# Reshaping a nanobody against a heavy metal translocating P-type ATPase

A lysine stands out on one helix of this target, its long, positively charged side chain set beside an oily isoleucine. Around that pair lies the site explored here, a mix of helix and loop on a heavy metal translocating P-type ATPase from Gloeothece. The sequence may cover just one domain of the protein.

Target sequence: MEYDVVHQVPGRVRYRIPQLAHDPELVENLQFLLGREEYVTEVRIKPFASSLVVSYQTESLSAEKVQTQLENLFKIADLVFPKEVQKKP

Starting nanobody (VHH): QVQLQESGGGLVQAGGSLRLSCAASGSITDDNLVGWYRQAPGKQREFVAISYQDLLVYAGSVKGRFTISRDNAKNTVYLQMNSLEPEDTAVYYCNVLLGRTDYWGQGTQVTVSA

In silico complex, binder last:
Amino acid sequence: MEYDVVHQVPGRVRYRIPQLAHDPELVENLQFLLGREEYVTEVRIKPFASSLVVSYQTESLSAEKVQTQLENLFKIADLVFPKEVQKKP
Amino acid sequence: QVQLQESGGGLVQAGGSLRLSCAASGSITDDNLVGWYRQAPGKQREFVAISYQDLLVYAGSVKGRFTISRDNAKNTVYLQMNSLEPEDTAVYYCNVLLGRTDYWGQGTQVTVSA
Repeated sequence: MEYDVVHQVPGRVRYRIPQLAHDPELVENLQFLLGREEYVTEVRIKPFASSLVVSYQTESLSAEKVQTQLENLFKIADLVFPKEVQKKP
Repeated sequence: QVQLQESGGGLVQAGGSLRLSCAASGSITDDNLVGWYRQAPGKQREFVAISYQDLLVYAGSVKGRFTISRDNAKNTVYLQMNSLEPEDTAVYYCNVLLGRTDYWGQGTQVTVSA
């Protein structure tokens, strides 16, 4: 899954994820996975803008550790995505 | 920094079972994403199973037949494979994500005969 950090400040990061615009299962997987993390306080996805914004607590985790954990969740969210649609001739 | 060694592969008849093990040379915890992947000849490596914290995730083709588990005290990850089919024939790789670094084993061959 391709993603870029577009903007970040303490407690908030915005990702550009082009796959969001055409993959509603990825949107659902990200909402589920991020919603269960205690350090995450808000999730905003605008699929057609390829935008994911995550707000998070800054008390217990550094921004680097939060980004590492978010990237783990991105890997999981992408792996459950059915890639058979992308393999058509 | 971390070395992974898979074992437990081999030749088995369709309908049989195998249990794969992956021994890690370093400490692993529930905060480390661990998983099994496989690669058949001429195909891309594909996801099989992942364990992360309290999440267990399986590829659709193996769900209900394969079970990933881990023993953090022994730094070992397992894959129990039941009801094996010829389409499961592949080299199986263990994967551990420590920080941002993926560690891979050398792979273990699983061959399922009709």

All structures here are computer models, and all binding effects are predicted from them rather than measured. Numbering runs sequentially along each chain, not by an antibody scheme.

The lysine and isoleucine are the target's K75 and I76. In the starting model, binder residues from the framework and all three CDR loops gather around them, with charged pairs reaching the target's R36, E71 and K75. Each round alters the binder and compares it with the template, meaning the best design so far.

## Round 1: D31->N

What happens when this CDR1 aspartate loses its charge but keeps its shape?

Result: Predicted affinity decreases. Binder D31 only grazes the target's N72, yet the asparagine variant cannot be placed on the target with confidence. So faint a contact does not explain the loss. The template keeps D31.

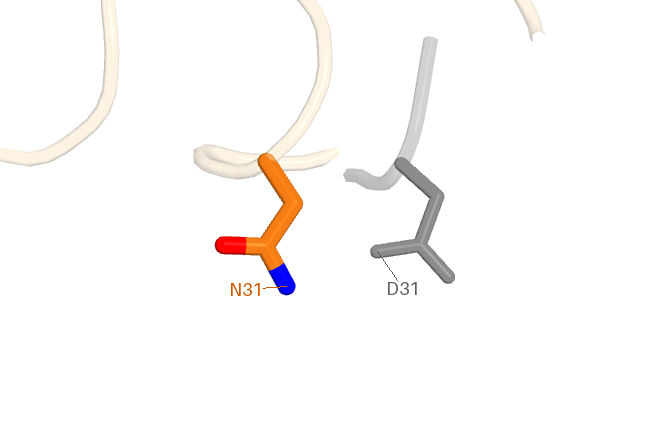
Close-up of D31->N, with no target residue near enough to draw; close-ups show the old side chain in gray, the new one in orange and target residues in blue. Here and below, any dashes link polar atoms that lie close in one sampled model; the text counts only contacts that most of the models share.

## Round 2: Y52->I

How does a branched aliphatic side chain compare with an aromatic ring in CDR2?

Result: The change is predicted to be damaging. Binder Y52 lies against the target's helical N72, L73 and I76, whereas the isoleucine variant has no reliable pose. Isoleucine is hydrophobic too, but probably lacks the reach and flat face to cover this patch. Y52 stays.

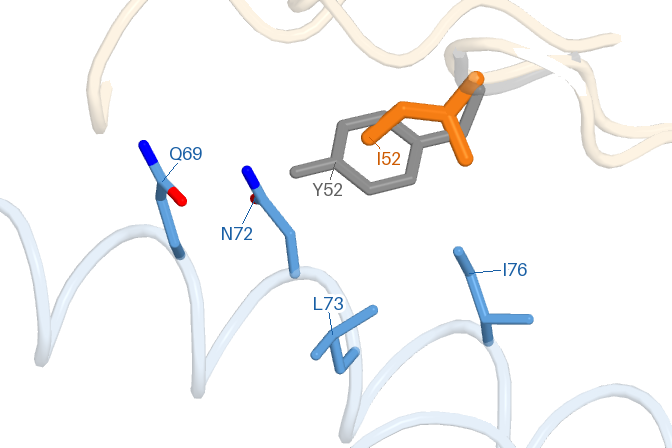
Y52->I, laid onto the earlier design's pose, with target Q69, N72, L73 and I76.

## Round 3: L56->I

Does moving the branch point of this CDR2 side chain matter?

Result: The swap is predicted to be tolerated, scoring about level with the template. Neither side chain keeps steady contact with the target, which may be why shape matters little here. The template is unchanged.

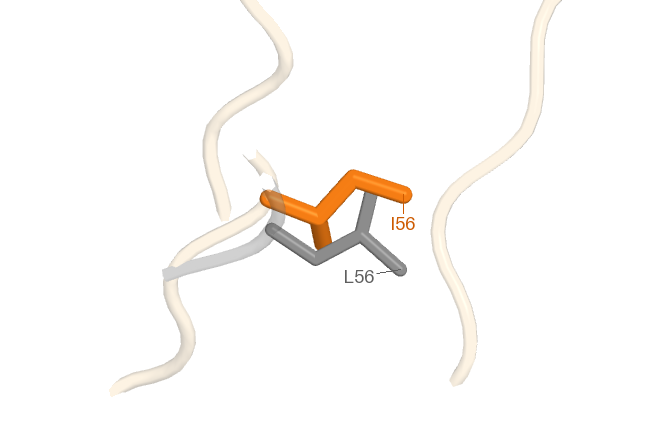
L56->I, with no target residue close enough to appear.

## Round 4: Q53->K

What does a positive charge do at this CDR2 position?

Result: It brings a predicted gain. Binder Q53 merely brushes the target's E37, while K53 forms a salt bridge with that loop residue and a hydrogen bond to target Q69. A long, flexible side chain ending in an amine seems well matched to an acid and an amide lying close together. This variant becomes the template.

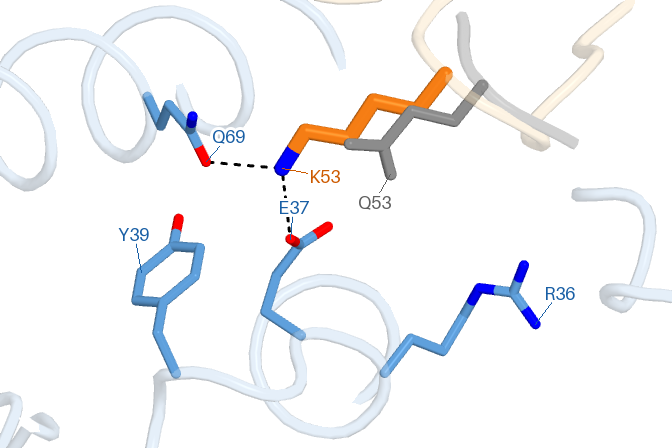
Q53->K beside target R36, E37, Y39 and Q69.

## Round 5: K53->I

How does a hydrophobic residue fare in the same place?

Result: The modelled interaction gets weaker. Isoleucine has no charged tip, so the links to target E37 and Q69 disappear. The backbones of binder I53 and D54 hydrogen bond to target K88 instead, which apparently does not compensate. K53 stays.

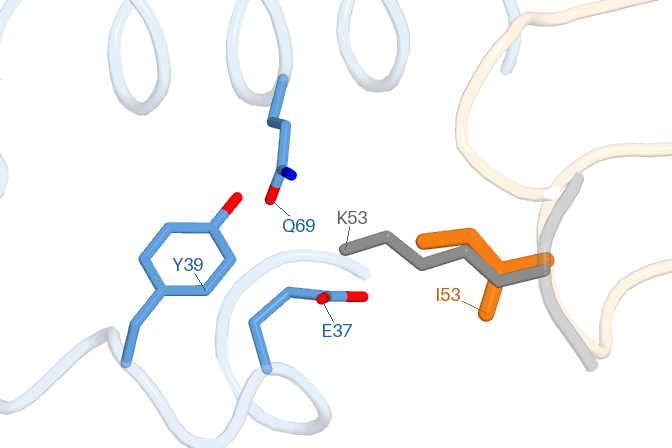
K53->I near target E37, Y39 and Q69.

## Round 6: D54->R

What follows from reversing the charge next door in CDR2?

Result: The variant scores below the template. Binder D54 makes a salt bridge with target R36, but R54 only skims target Q86 and K88. Binder R100 also stops packing against target E71. Replacing an attractive charge pair with like charges is the likely cost, and D54 is retained.

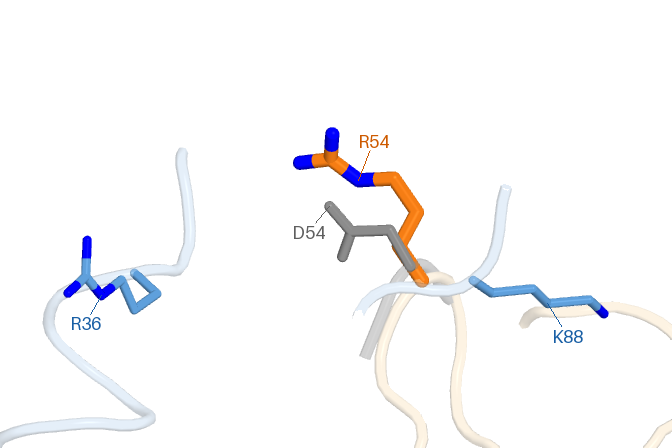
D54->R with target R36 and K88.

## Round 7: L55->F

What is the effect of trading this CDR2 leucine for an aromatic ring?

Result: The outcome is a predicted loss. In the current template, binder L55 rests on target V85, whereas F55 lies against the target's L33 and R36. Binder Y37 gains a hydrogen bond to target K75, while binder R100 loses its packing on target E71. The bulkier ring may shift the overall fit, so new contacts need not mean a better interface. L55 stays.

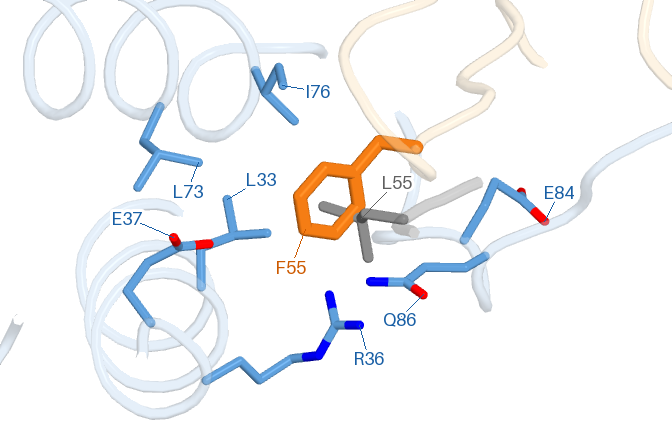
L55->F among target L33, R36, E37, L73, I76, E84 and Q86.

## Round 8: K53->S

How does a small polar residue compare with the CDR2 lysine?

Result: Predicted affinity falls. The bonds to target E37 and Q69 give way to backbone hydrogen bonds from binder S53 and D54 to target K88, much as with isoleucine. Packing is also lost between binder I50 and target I76, and between binder R100 and target E71. Since glutamine, isoleucine and serine all trail lysine, the position seems to favor reach combined with positive charge. The template keeps K53.

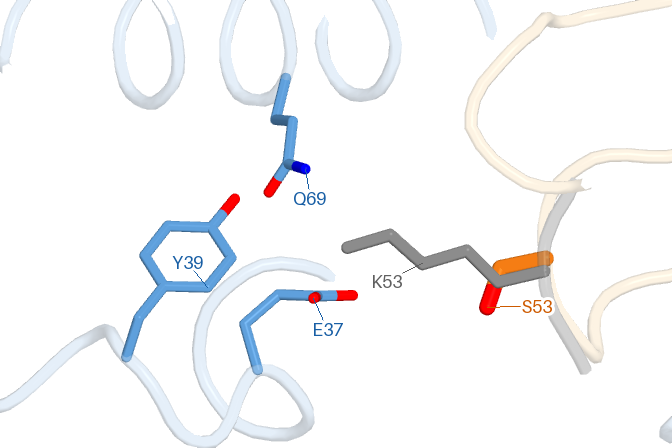
K53->S near target E37, Y39 and Q69.

## Round 9: Y58->G

What happens when an entire CDR2 side chain is removed?

Result: Predicted affinity is essentially unchanged. Binder Y58 has no lasting target contact, and G58 barely reaches target E84. Elsewhere, binder S51 and D54 gain hydrogen bonds to target K88, and binder V57 settles on target F81. These additions bring no net benefit, and the template keeps Y58.

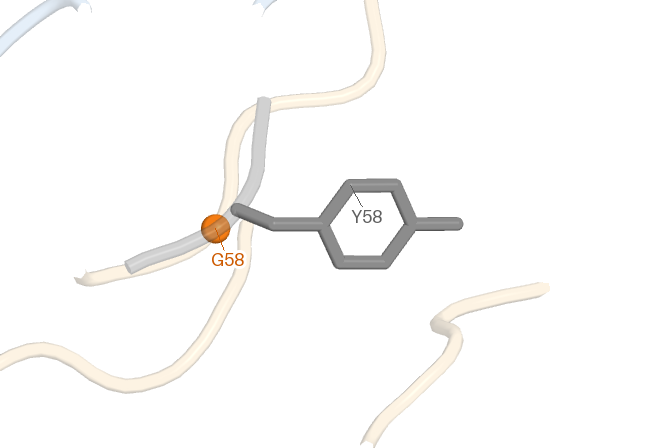
Y58->G, with no target residue within drawing range.

## Round 10: L56->F + D102->Y

What do aromatic rings in CDR2 and CDR3 do together?

Result: They produce a large predicted loss. In the template, binder L56 now shares a backbone hydrogen bond with target Q86, and binder D102 forms a salt bridge with target K75. The variant yields no trustworthy pose. Tyrosine cannot supply the negative charge that K75 attracts, which is a plausible cause, but neither change is tested alone. Both are dropped.

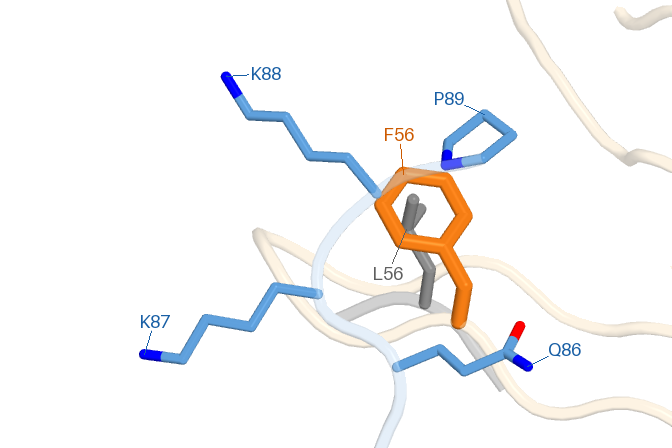
The L56->F change with target Q86, K87, K88 and P89.

## Round 11: V57->L

Does one extra carbon make a difference at this CDR2 position?

Result: The modelled interaction gets stronger. Binder V57 only just meets target I76, while the longer L57 packs against F81 in a target loop. Binder L33 loses its packing on target N72, and binder N95 its hydrogen bond to target K75. Hydrophobic contact with the ring appears to outweigh those losses. L57 enters the template.

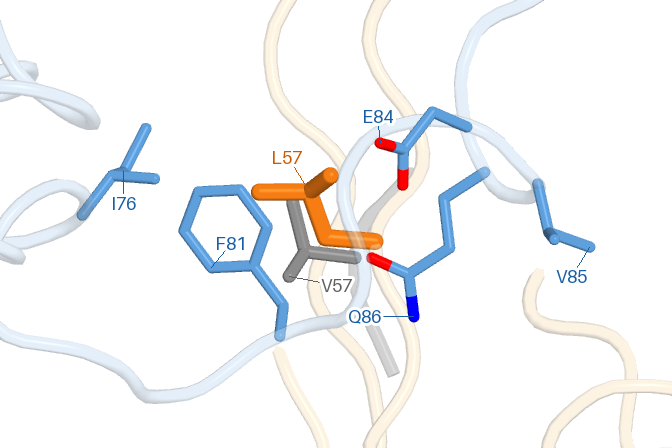
V57->L with target I76, F81, E84, V85 and Q86.

## Round 12: L57->V + L98->N

What comes of restoring the CDR2 valine while making a CDR3 leucine polar?

Result: The pair is predicted to be damaging. Binder V57 gives up the packing on target F81 and only grazes target I76 and V85, although binder L33 regains target N72. Binder position 98 has no steady contact in either form. Together with the previous round, this points to the shorter side chain at 57, though a contribution from N98 cannot be excluded. Neither change is kept.

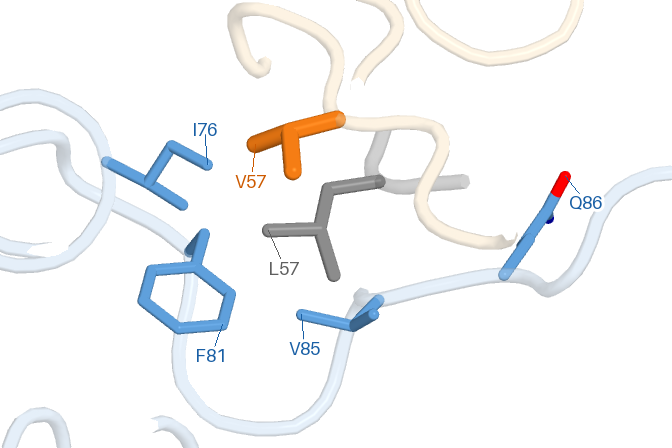
The L57->V change with target I76, F81, V85 and Q86.

## Round 13: Y52->W

How does a larger aromatic side chain compare with the CDR2 tyrosine?

Result: It scores below the template. Like tyrosine, binder W52 covers target N72, L73 and I76, and it also extends to target Q69. The contacts alone do not account for the loss; perhaps the larger ring system fits less comfortably against the helix. Y52 stays.

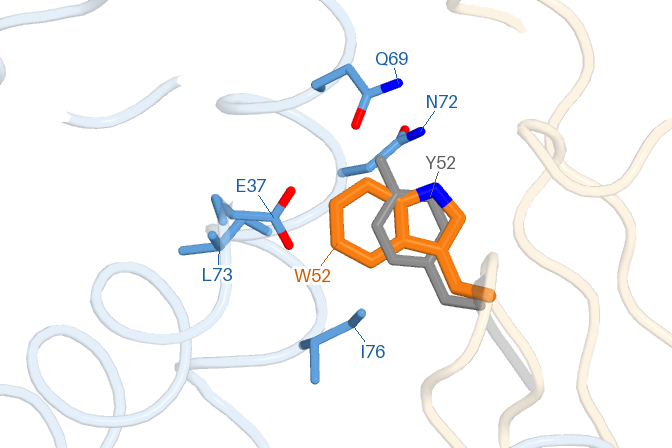
Y52->W with target E37, Q69, N72, L73 and I76.

## Round 14: Y52->P

What does proline do at the same position?

Result: Predicted affinity decreases sharply. No dependable pose emerges to replace the one in which binder Y52 covers target N72, L73 and I76. Proline removes the aromatic surface and restricts the backbone, possibly distorting CDR2. With isoleucine and tryptophan also behind, tyrosine's particular size and shape seem to matter. The template is unchanged.

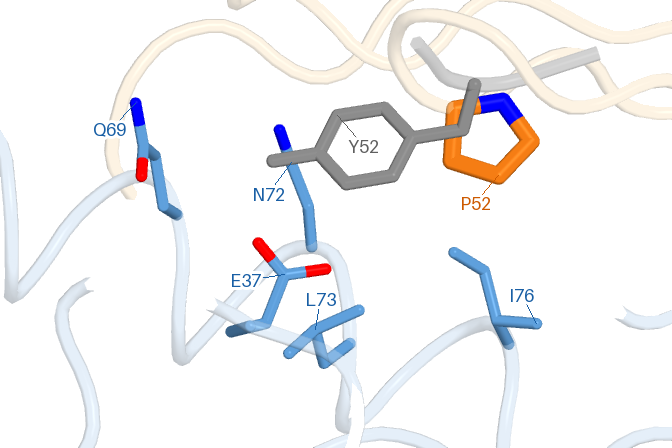
Y52->P with target E37, Q69, N72, L73 and I76.

## Round 15: L97->V

What is the effect of shortening a hydrophobic side chain in CDR3?

Result: The change is predicted to be advantageous. Both leucine and valine pack against target K75, whose carbon chain offers a nonpolar surface. The new packing appears elsewhere: binder L55 on target I76, and binder Y58 on target Q86. The smaller residue may let the nanobody sit more snugly. V97 joins the template.

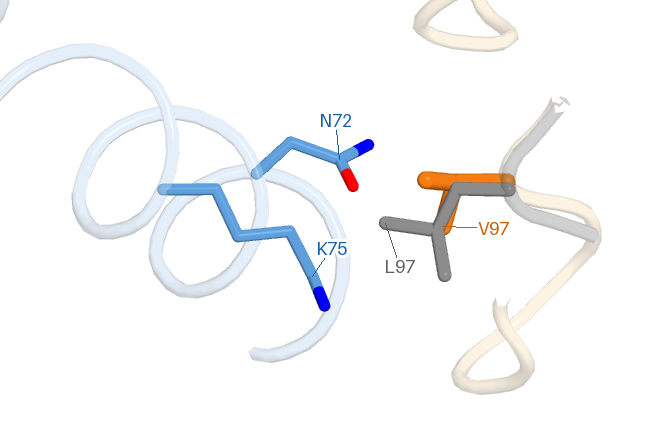
L97->V next to target N72 and K75.

## Round 16: D54->Y + L56->W

How does CDR2 respond to a pair of bulky aromatic residues?

Result: The modelled interaction weakens. Binder Y54 packs on target R36 and hydrogen bonds to its backbone, but D54's salt bridge to R36 and backbone bond to target K88 are gone. Binder W56 keeps the backbone bond to target Q86 and spreads its packing from Q86 and K88 to include K87 and P89. The lost charge pair may outweigh the added surface, in line with round 6, although the two changes cannot be separated. Both are discarded.

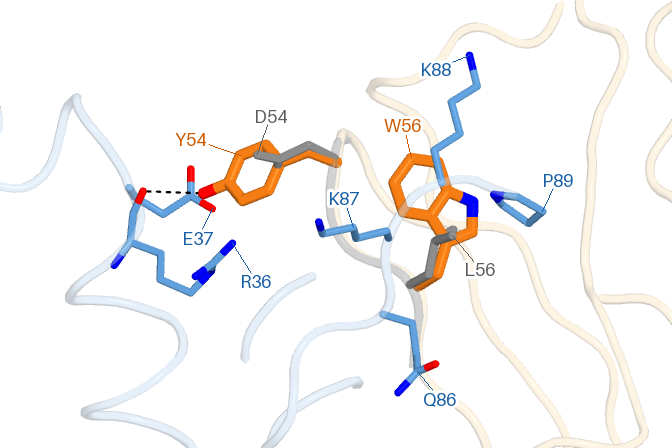
D54->Y + L56->W with target R36, E37, Q86, K87, K88 and P89.

## Round 17: A59->L

What does a bigger hydrophobic residue do at the end of CDR2?

Result: There is no clear predicted gain or loss. Binder A59 lightly touches target V80 and P82, while L59 finds no steady partner, and binder Y58 loses its packing on target Q86. This position seems peripheral to the interface. The template keeps A59.

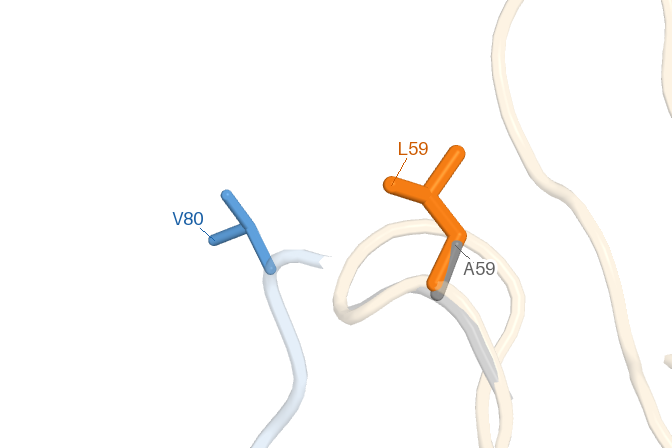
A59->L near target V80.

## Round 18: L56->I + R100->V

What happens when isoleucine in CDR2 is combined with valine in place of a CDR3 arginine?

Result: Predicted affinity increases. Binder R100 packs on target Q67 and E71 and forms a salt bridge with E71. V100 gives up that bridge, packs on target T68 and E71, and hydrogen bonds through its backbone to target K75. Binder G99 gains a backbone hydrogen bond to target N72.

Meanwhile, binder I56 only brushes target Q86, losing leucine's backbone bond there and its packing on Q86 and K88. Binder Y58 also stops packing on Q86. Because L56->I alone is neutral in round 3, the likelier source of the gain is V100, which may let the CDR3 backbone approach the helix. That earlier test uses a different template, however, so the credit is uncertain. Both changes are carried forward.

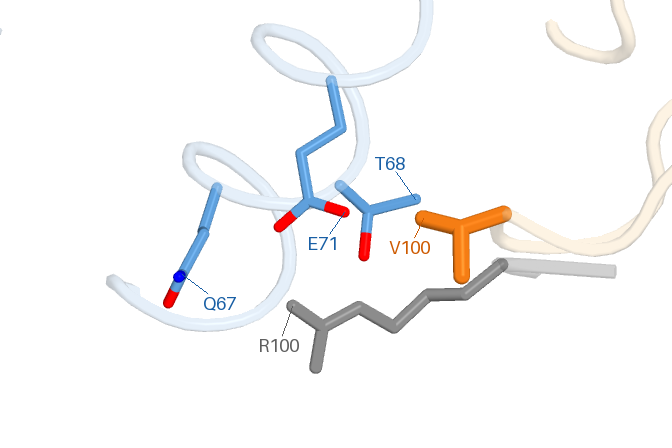
The R100->V change with target Q67, T68 and E71.

## The final design

The best design overall carries Q53->K + L56->I + V57->L + L97->V + R100->V. It scores far above the starting nanobody, and its predicted interface is confident.

Final sequence: QVQLQESGGGLVQAGGSLRLSCAASGSITDDNLVGWYRQAPGKQREFVAISYKDLILYAGSVKGRFTISRDNAKNTVYLQMNSLEPEDTAVYYCNVVLGVTDYWGQGTQVTVSA

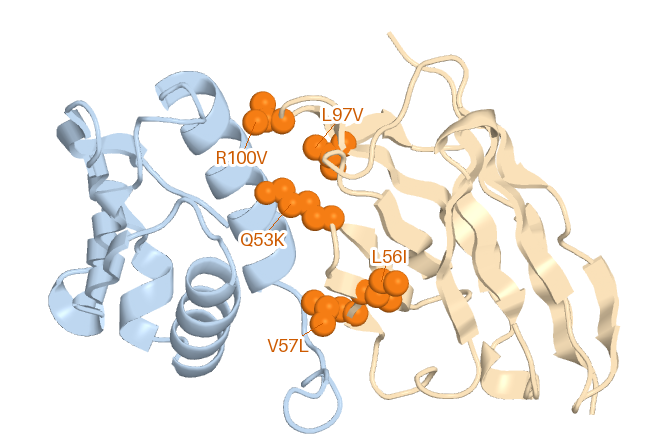
The whole final complex, with the target in pale blue, the binder in pale orange and side chains that differ from the start as orange spheres.

## What this target wants from a binder

The predictions favor tyrosine at binder position 52, lying across target N72, L73 and I76. In the final model, hydrophobic binder residues L33, F47, I50 and L55 extend this core over the target's I76, L79 and V80. Binder position 57 does better with leucine, which reaches target F81, than with valine.

Around that core, the models favor matched charges: binder K53 for target E37, binder D54 for target R36 and, with less direct evidence, binder D102 for target K75. In CDR3 they favor a compact valine at 97, and probably at 100, where the backbone can hydrogen bond to the target helix.

They argue against replacing binder Y52, removing the charge from binder D31 or K53, or placing a positive charge opposite target R36. Every variant that introduces an aromatic ring, alone or in a pair, is predicted to bind more weakly, even when it touches more of the target. The single swaps tried at binder positions 56, 58 and 59 make little predicted difference.